# Designing a nanobody against a Flavobacterium HicB family protein

Target sequence: MILNKNLMKVNVIIERGKDGTYGAYISSDNVPYGLIGEGKTVEEAKEDFYNSYEEMKEHYKVENKNFIELEFIFKS

Starting nanobody: QVQLQESGGGLVQAGGSLRLSCAASGRTVSDLTMAWFRQTPGKEREFVAAIFWSGDGTLYADSVKGRLTISRGNAKNTVSLQMNVLKPDDTAVYYCAAKDRALGSALPYWGQGTQVTVSS

The target is a HicB family protein from Flavobacterium, possibly a single domain of it. The site spans strands (Glu15, Thr21, Gly23, Tyr25, Glu38), loops (Asp19, Asp29, Gly34, Ile36) and a helical face running from Asp48 to His59. Residues are numbered sequentially along each chain, not by an antibody scheme, and all mutations are in the binder.

Every structure and outcome here is a computed prediction, not a laboratory measurement. Each variant is built on and compared with the current lead, initially the starting nanobody.

## 1. Trp53Ser/Leu103Arg

Trp53 in CDR2 grazes target Glu38, and Leu103 in CDR3 grazes target Glu55. With both replaced, the modelled interface improves, and this variant becomes the lead.

Ser53 has no stable contact, Arg103 lightly touches target Glu38, Gly39 and Asp48, and the backbone of binder Gly104 gains a hydrogen bond to Asp48. Trading underused hydrophobic groups for polar and positive ones may suit this acidic surface.

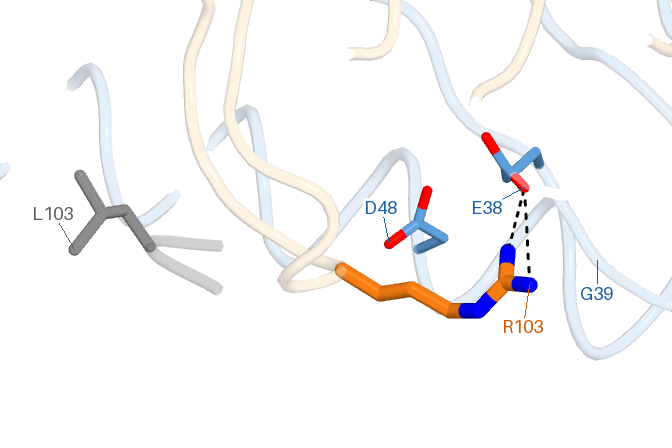
Leu103Arg near target Glu38, Gly39 and Asp48, with the old binder laid onto the new pose (old side chain gray, new orange, target residues blue). Throughout, dashed lines are the polar contacts of just the one model drawn; the discussion ignores those that don't recur across predictions.

## 2. Ala102Ser/Ala106Ile

In CDR3, Ala102 has no lasting contact, while Ala106 touches target Met56 and hydrogen-bonds through its backbone to Glu55. Predicted binding is improved, and both mutations are kept.

Ile106 lies against target Glu55, Met56 and His59, whereas Ser102 stays free. Fuller coverage of the helix is a plausible cause, though neither mutation is tested alone.

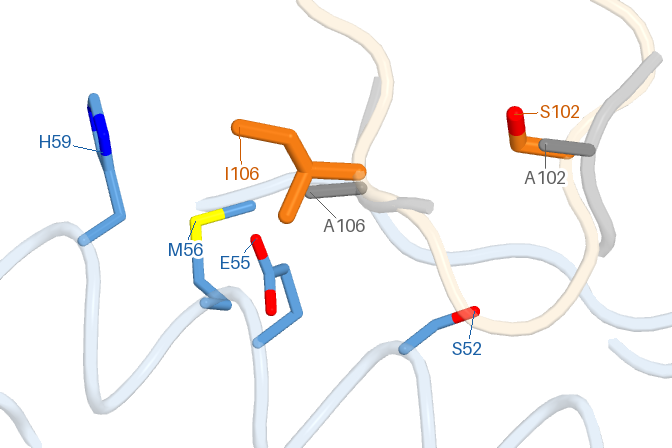
Ala106Ile and Ala102Ser with target Ser52, Glu55, Met56 and His59.

## 3. Ala50Gly/Ser54Arg

Within CDR2, Ala50 brushes target Ile36 and Ser54 hydrogen-bonds to target Glu38. The modelled interface deteriorates sharply, so the lead stands.

Gly50 loses contact, and Arg54 only skims target Asp19, Thr21 and Glu38, forming no salt bridge. Arginine may be too bulky here, or glycine may loosen the binder's strand.

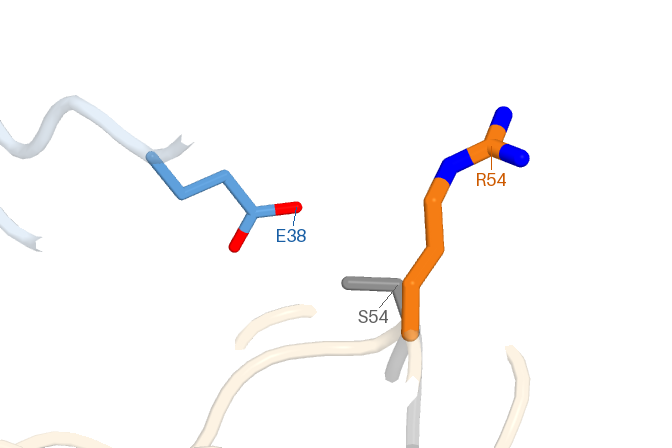
Ser54Arg beside target Glu38.

## 4. Thr33Tyr/Leu59Arg

Thr33 in CDR1 lightly touches target Ile36 and Glu38; Leu59 in CDR2 rests on target Gly23, Ala24 and Tyr25. Predicted binding is greatly reduced, and the pair is discarded.

No reliable pose emerges, so new contacts cannot be read. A long, charged arginine may fit poorly on this flat strand surface, but the larger tyrosine could also be responsible.

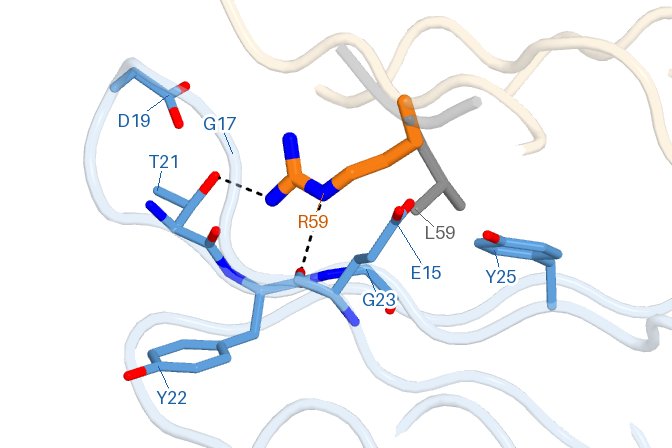
Leu59Arg with target Glu15, Gly17, Asp19, Thr21, Tyr22, Gly23 and Tyr25.

## 5. Phe52Leu/Ser105His

Phe52 in CDR2 covers target Gly23, Gly37 and Glu38, and the backbone of Ser105 in CDR3 hydrogen-bonds to target Ser52. The modelled interface deteriorates, leaving the lead in place.

His105 adds contacts along the helix, but Leu52 reaches only Glu38, and binder Leu59, Ala61 and Asp62 lose their contacts with target Tyr25. Glycines leave a strand's backbone exposed, and a flat ring probably covers it better than leucine does.

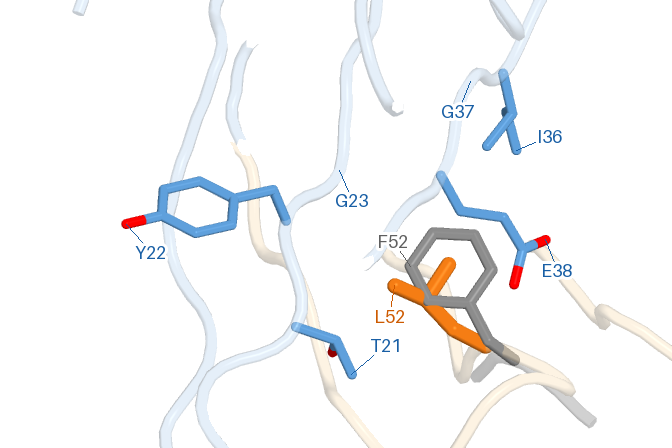
Phe52Leu with target Thr21, Tyr22, Gly23, Ile36, Gly37 and Glu38.

## 6. Ser105Leu/Ile106Leu

Ser105 has its backbone bond to target Ser52, while Ile106 sits against target Glu55, Met56 and His59. This variant's predicted binding is reduced, and it is dropped.

Leu105 shifts to Glu55, and Leu106 has no persistent contact. Leucine and isoleucine are isomers, so the result suggests that the loop's fit depends on shape as well as hydrophobicity.

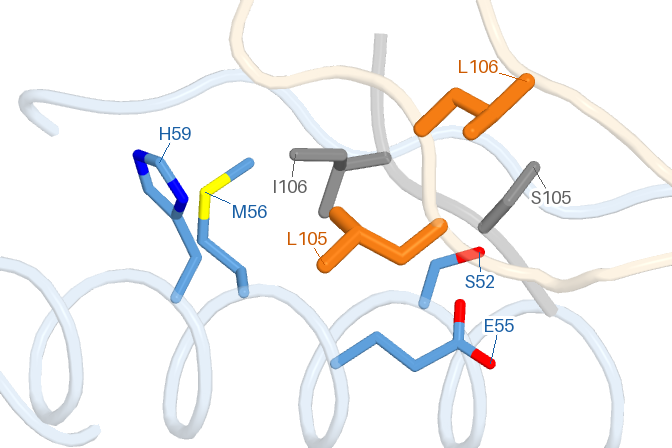
Ser105Leu and Ile106Leu with target Ser52, Glu55, Met56 and His59.

## 7. Ser54Gly/Pro108Ser

Ser54 hydrogen-bonds to target Glu38, and Pro108 in CDR3 makes no regular contact. The modelled interface improves, giving a new lead.

Neither new residue holds on to the target. Instead, binder Arg101 gains a salt bridge to target Asp48, and Ser105 gains backbone and side-chain hydrogen bonds to target Glu55. Added flexibility may let the loops settle, repaying the lost bond at position 54.

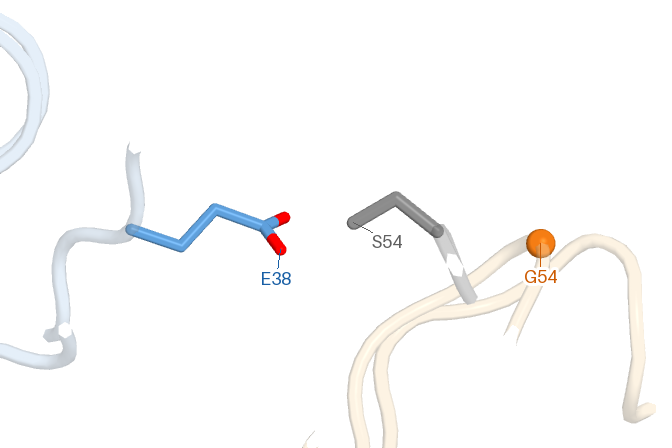
Ser54Gly beside target Glu38.

## 8. Leu59Asn/Arg101Ile

Leu59 lies across target Gly23, Ala24 and Tyr25; Arg101 in CDR3 forms salt bridges with target Glu38 and Asp48. Predicted binding is much reduced, and neither mutation is kept.

Asn59 retains only Tyr25, and Ile101 merely grazes Glu38. Binder Lys99 takes up Asp48, but this apparently cannot offset losing both nonpolar coverage and the arginine's charge.

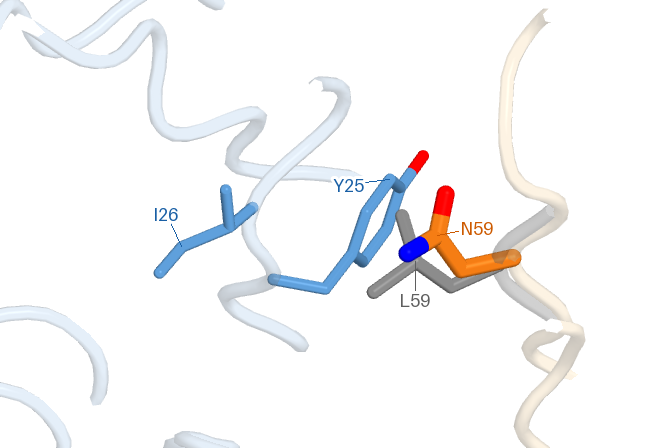
Leu59Asn near target Tyr25 and Ile26, with the old binder laid onto the new pose.

## 9. Ala50Val/Ser105Gln

Ala50 brushes target Ile36, and Ser105 hydrogen-bonds to target Ser52 and Glu55. Predicted binding is essentially unchanged, so the lead stays.

Val50 packs against Ile36, and Gln105 preserves the backbone bonds. Meanwhile, binder Lys43 loses its salt bridge to target Asp29, and packing on target Tyr25 weakens. Gains and losses seem to cancel.

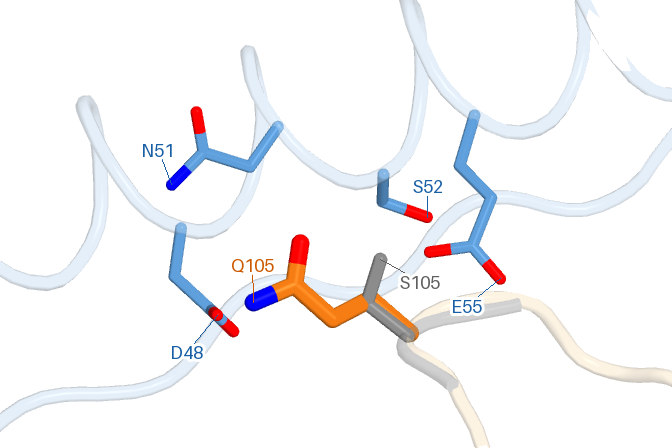
Ser105Gln with target Asp48, Asn51, Ser52 and Glu55.

## 10. Gly104Glu/Ile106Met

Gly104 in CDR3 skims target Glu55, and Ile106 contacts target Ser52, Glu55, Met56 and His59. The modelled interface holds about level, and the lead is retained.

Met106 covers much the same patch, while Glu104 remains peripheral, which may explain why its negative charge is tolerated. Binder Arg101 loses target Asp48, but Lys99 gains a salt bridge to target Glu38.

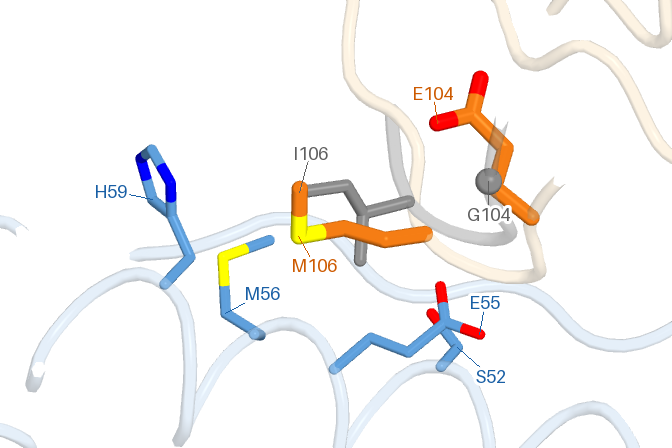
Ile106Met and Gly104Glu with target Ser52, Glu55, Met56 and His59.

## 11. Arg103His/Leu107Tyr

In CDR3, Arg103 just reaches target Glu55, while Leu107 nestles against target Gly34 and Ile36. The modelled interface deteriorates severely, and the variant is set aside.

Its pose is too uncertain to interpret. Tyrosine may crowd the space that leucine fills, and histidine also gives up most of the positive charge at 103.

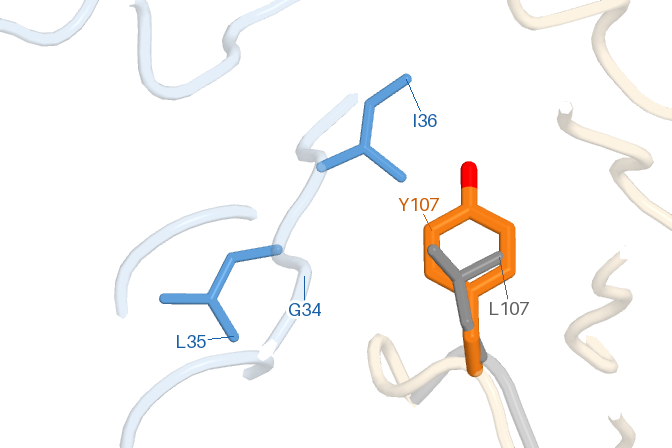
Leu107Tyr with target Gly34, Leu35 and Ile36.

## 12. Phe52Tyr/Leu107Met

Phe52 rests on target Thr21, Gly23 and Glu38, and Leu107 on target Gly34 and Ile36. Predicted binding is strongly reduced; the lead stands.

Tyr52 loses Gly23 and Met107 loses Gly34. Both substitutions look conservative, but packing against glycine may leave little tolerance for an added hydroxyl or an altered shape.

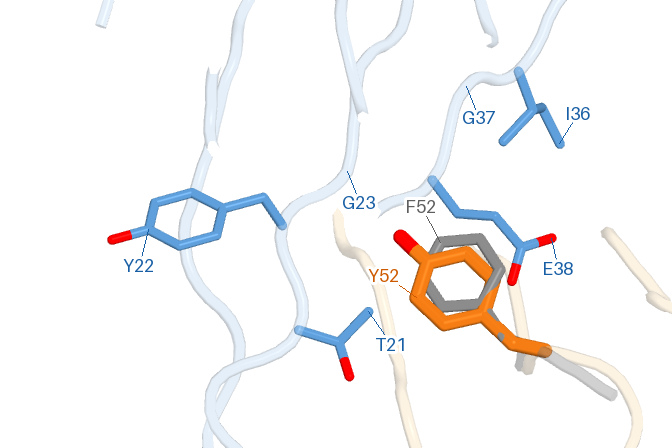
Phe52Tyr with target Thr21, Tyr22, Gly23, Ile36, Gly37 and Glu38.

## 13. Phe52Leu/Gly57Pro

Phe52 covers target Thr21, Gly23 and Glu38, while Gly57, also in CDR2, makes a backbone hydrogen bond to target Asp19. The modelled interface deteriorates markedly, and the pair is rejected.

Leu52 again keeps only Glu38. Pro57 touches Asp19 and Thr21, but the hydrogen bond disappears. Proline lacks a backbone NH and restricts the loop, which probably compounds the loss of the ring.

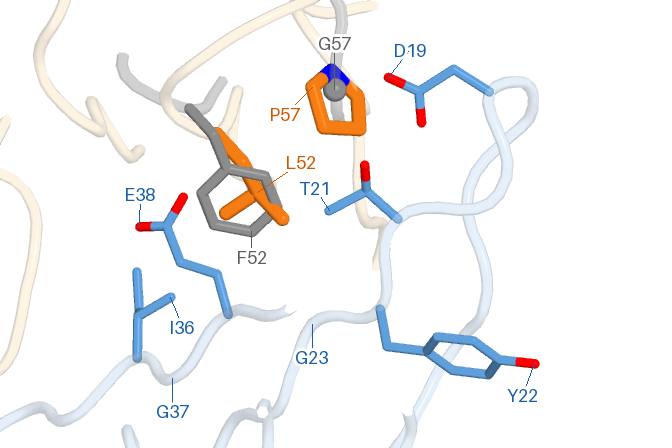
Phe52Leu and Gly57Pro with target Asp19, Thr21, Tyr22, Gly23, Ile36, Gly37 and Glu38.

## 14. Phe52Gly/Leu59Ile

Phe52 and Leu59 meet over target Gly23, together spanning Thr21, Ala24, Tyr25 and Glu38. Here predicted binding is reduced, so the lead is kept.

Gly52 hardly reaches Glu38, and Ile59 holds only Gly23, leaving less of the strands covered. The contacts do not explain why removing the ring costs less here than adding a hydroxyl in variant 12, though the partner mutations differ.

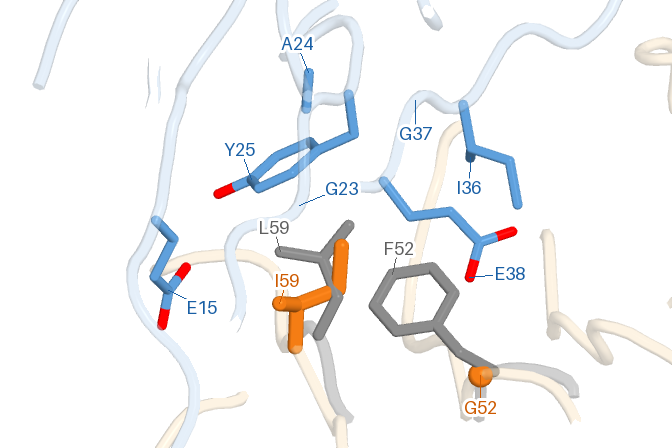
Leu59Ile and Phe52Gly with target Glu15, Gly23, Ala24, Tyr25, Ile36, Gly37 and Glu38.

## 15. Arg101Lys/Leu107Asp

Arg101 bridges target Glu38 and Asp48, and Leu107 contacts target Gly34 and Ile36. The modelled interface deteriorates, and neither mutation carries forward.

Lys101 touches Glu38 without a salt bridge, and Asp107 leaves its patch for target Met56. Lysine may lack the geometry of arginine's broad charged group, while aspartate is probably a poor partner for nonpolar Ile36.

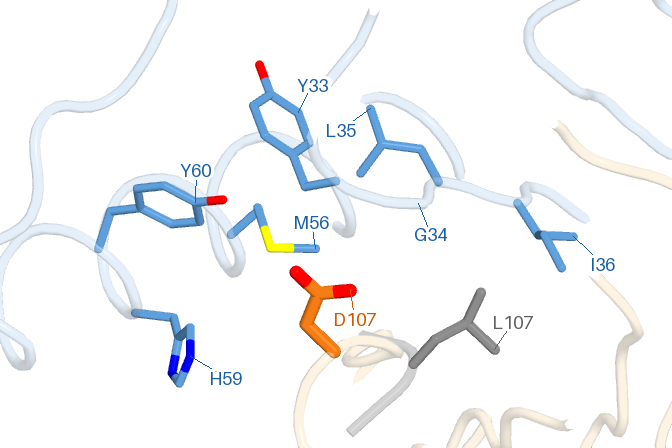
Leu107Asp with target Tyr33, Gly34, Leu35, Ile36, Met56, His59 and Tyr60.

## 16. Phe52Gln/Gly104Phe

Phe52 lies on target Thr21, Gly23 and Glu38; Gly104 skims target Glu55. Predicted binding is reduced by a wide margin, and the variant is dropped.

Gln52 hydrogen-bonds to target Thr21 and the Tyr22 backbone but loses Gly23, while Phe104 adds no real packing. The new polar bonds seem not to replace the ring, although bulk at 104 may also contribute.

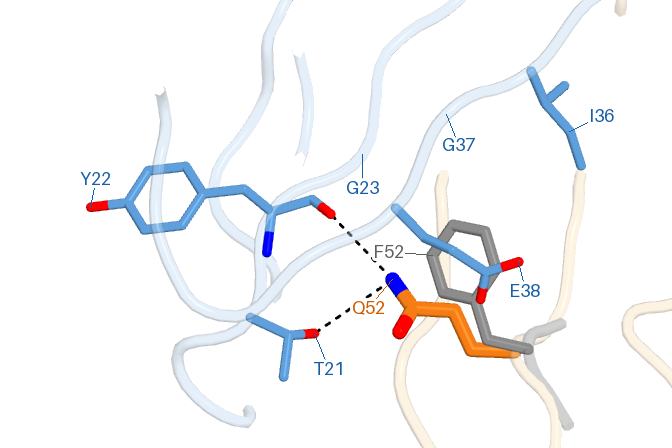
Phe52Gln with target Thr21, Tyr22, Gly23, Ile36, Gly37 and Glu38.

## 17. Lys99Arg/Ile106Ala

Lys99 in CDR3 hydrogen-bonds to the backbone of target Ile36, and Ile106 contacts target Ser52, Glu55, Met56 and His59. Predicted binding is about unchanged, and the lead remains.

Arg99 packs against Ile36 and forms salt bridges with target Glu38 and Asp48, while Ala106 keeps only Glu55. Better charge pairing may offset the lost helix packing.

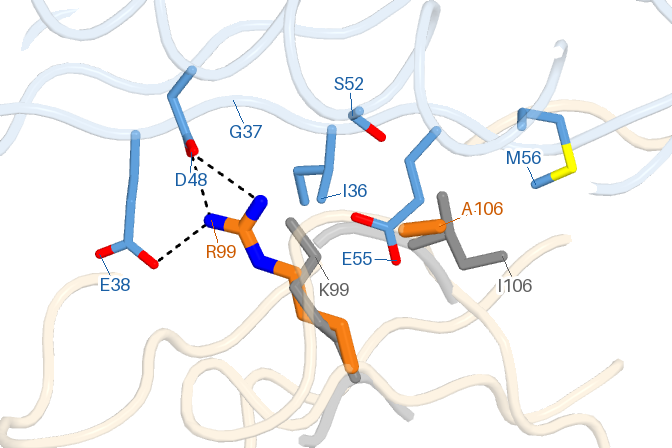
Ile106Ala and Lys99Arg with target Ile36, Gly37, Glu38, Asp48, Ser52, Glu55 and Met56.

## The final design

The best design is variant 7, carrying Trp53Ser/Ser54Gly/Ala102Ser/Leu103Arg/Ala106Ile/Pro108Ser. Its modelled interface is confident, and predicted binding is greatly improved over the start.

Final sequence: QVQLQESGGGLVQAGGSLRLSCAASGRTVSDLTMAWFRQTPGKEREFVAAIFSGGDGTLYADSVKGRLTISRGNAKNTVSLQMNVLKPDDTAVYYCAAKDRSRGSILSYWGQGTQVTVSS

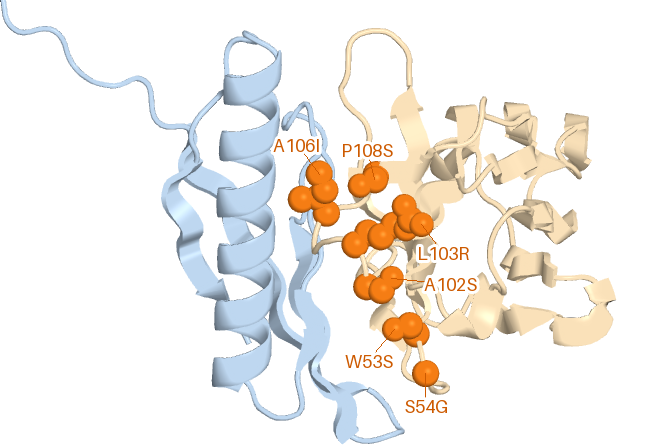
The final complex, with the target pale blue, the binder pale orange and side chains that differ from the start as orange spheres.

## What this target wants from a binder

The predictions favor close nonpolar packing: binder Phe52 and Leu59 over the strand around target Gly23, and Leu107 against target Gly34 and Ile36. Every variant replacing one of these fares worse, though always alongside another mutation.

They also favor positive charge facing target Glu38 and Asp48, supplied by binder Arg101. Along the helix, serine or glutamine suits binder position 105, and isoleucine or methionine suits 106. Small residues fit at 53 and 54, and Gly57 preserves a backbone bond to target Asp19.

The framework contributes contacts that no mutation tests directly: binder Phe37 on target Gly34, Phe47 on Tyr25 and Ile36, Lys43 and Glu44 at Asp29, and Lys65 at Glu15.

The predictions argue against combinations with bulk at binder position 54, proline at 57, leucine at both 105 and 106, or polar and even near-matching substitutes at 52, 59 and 107.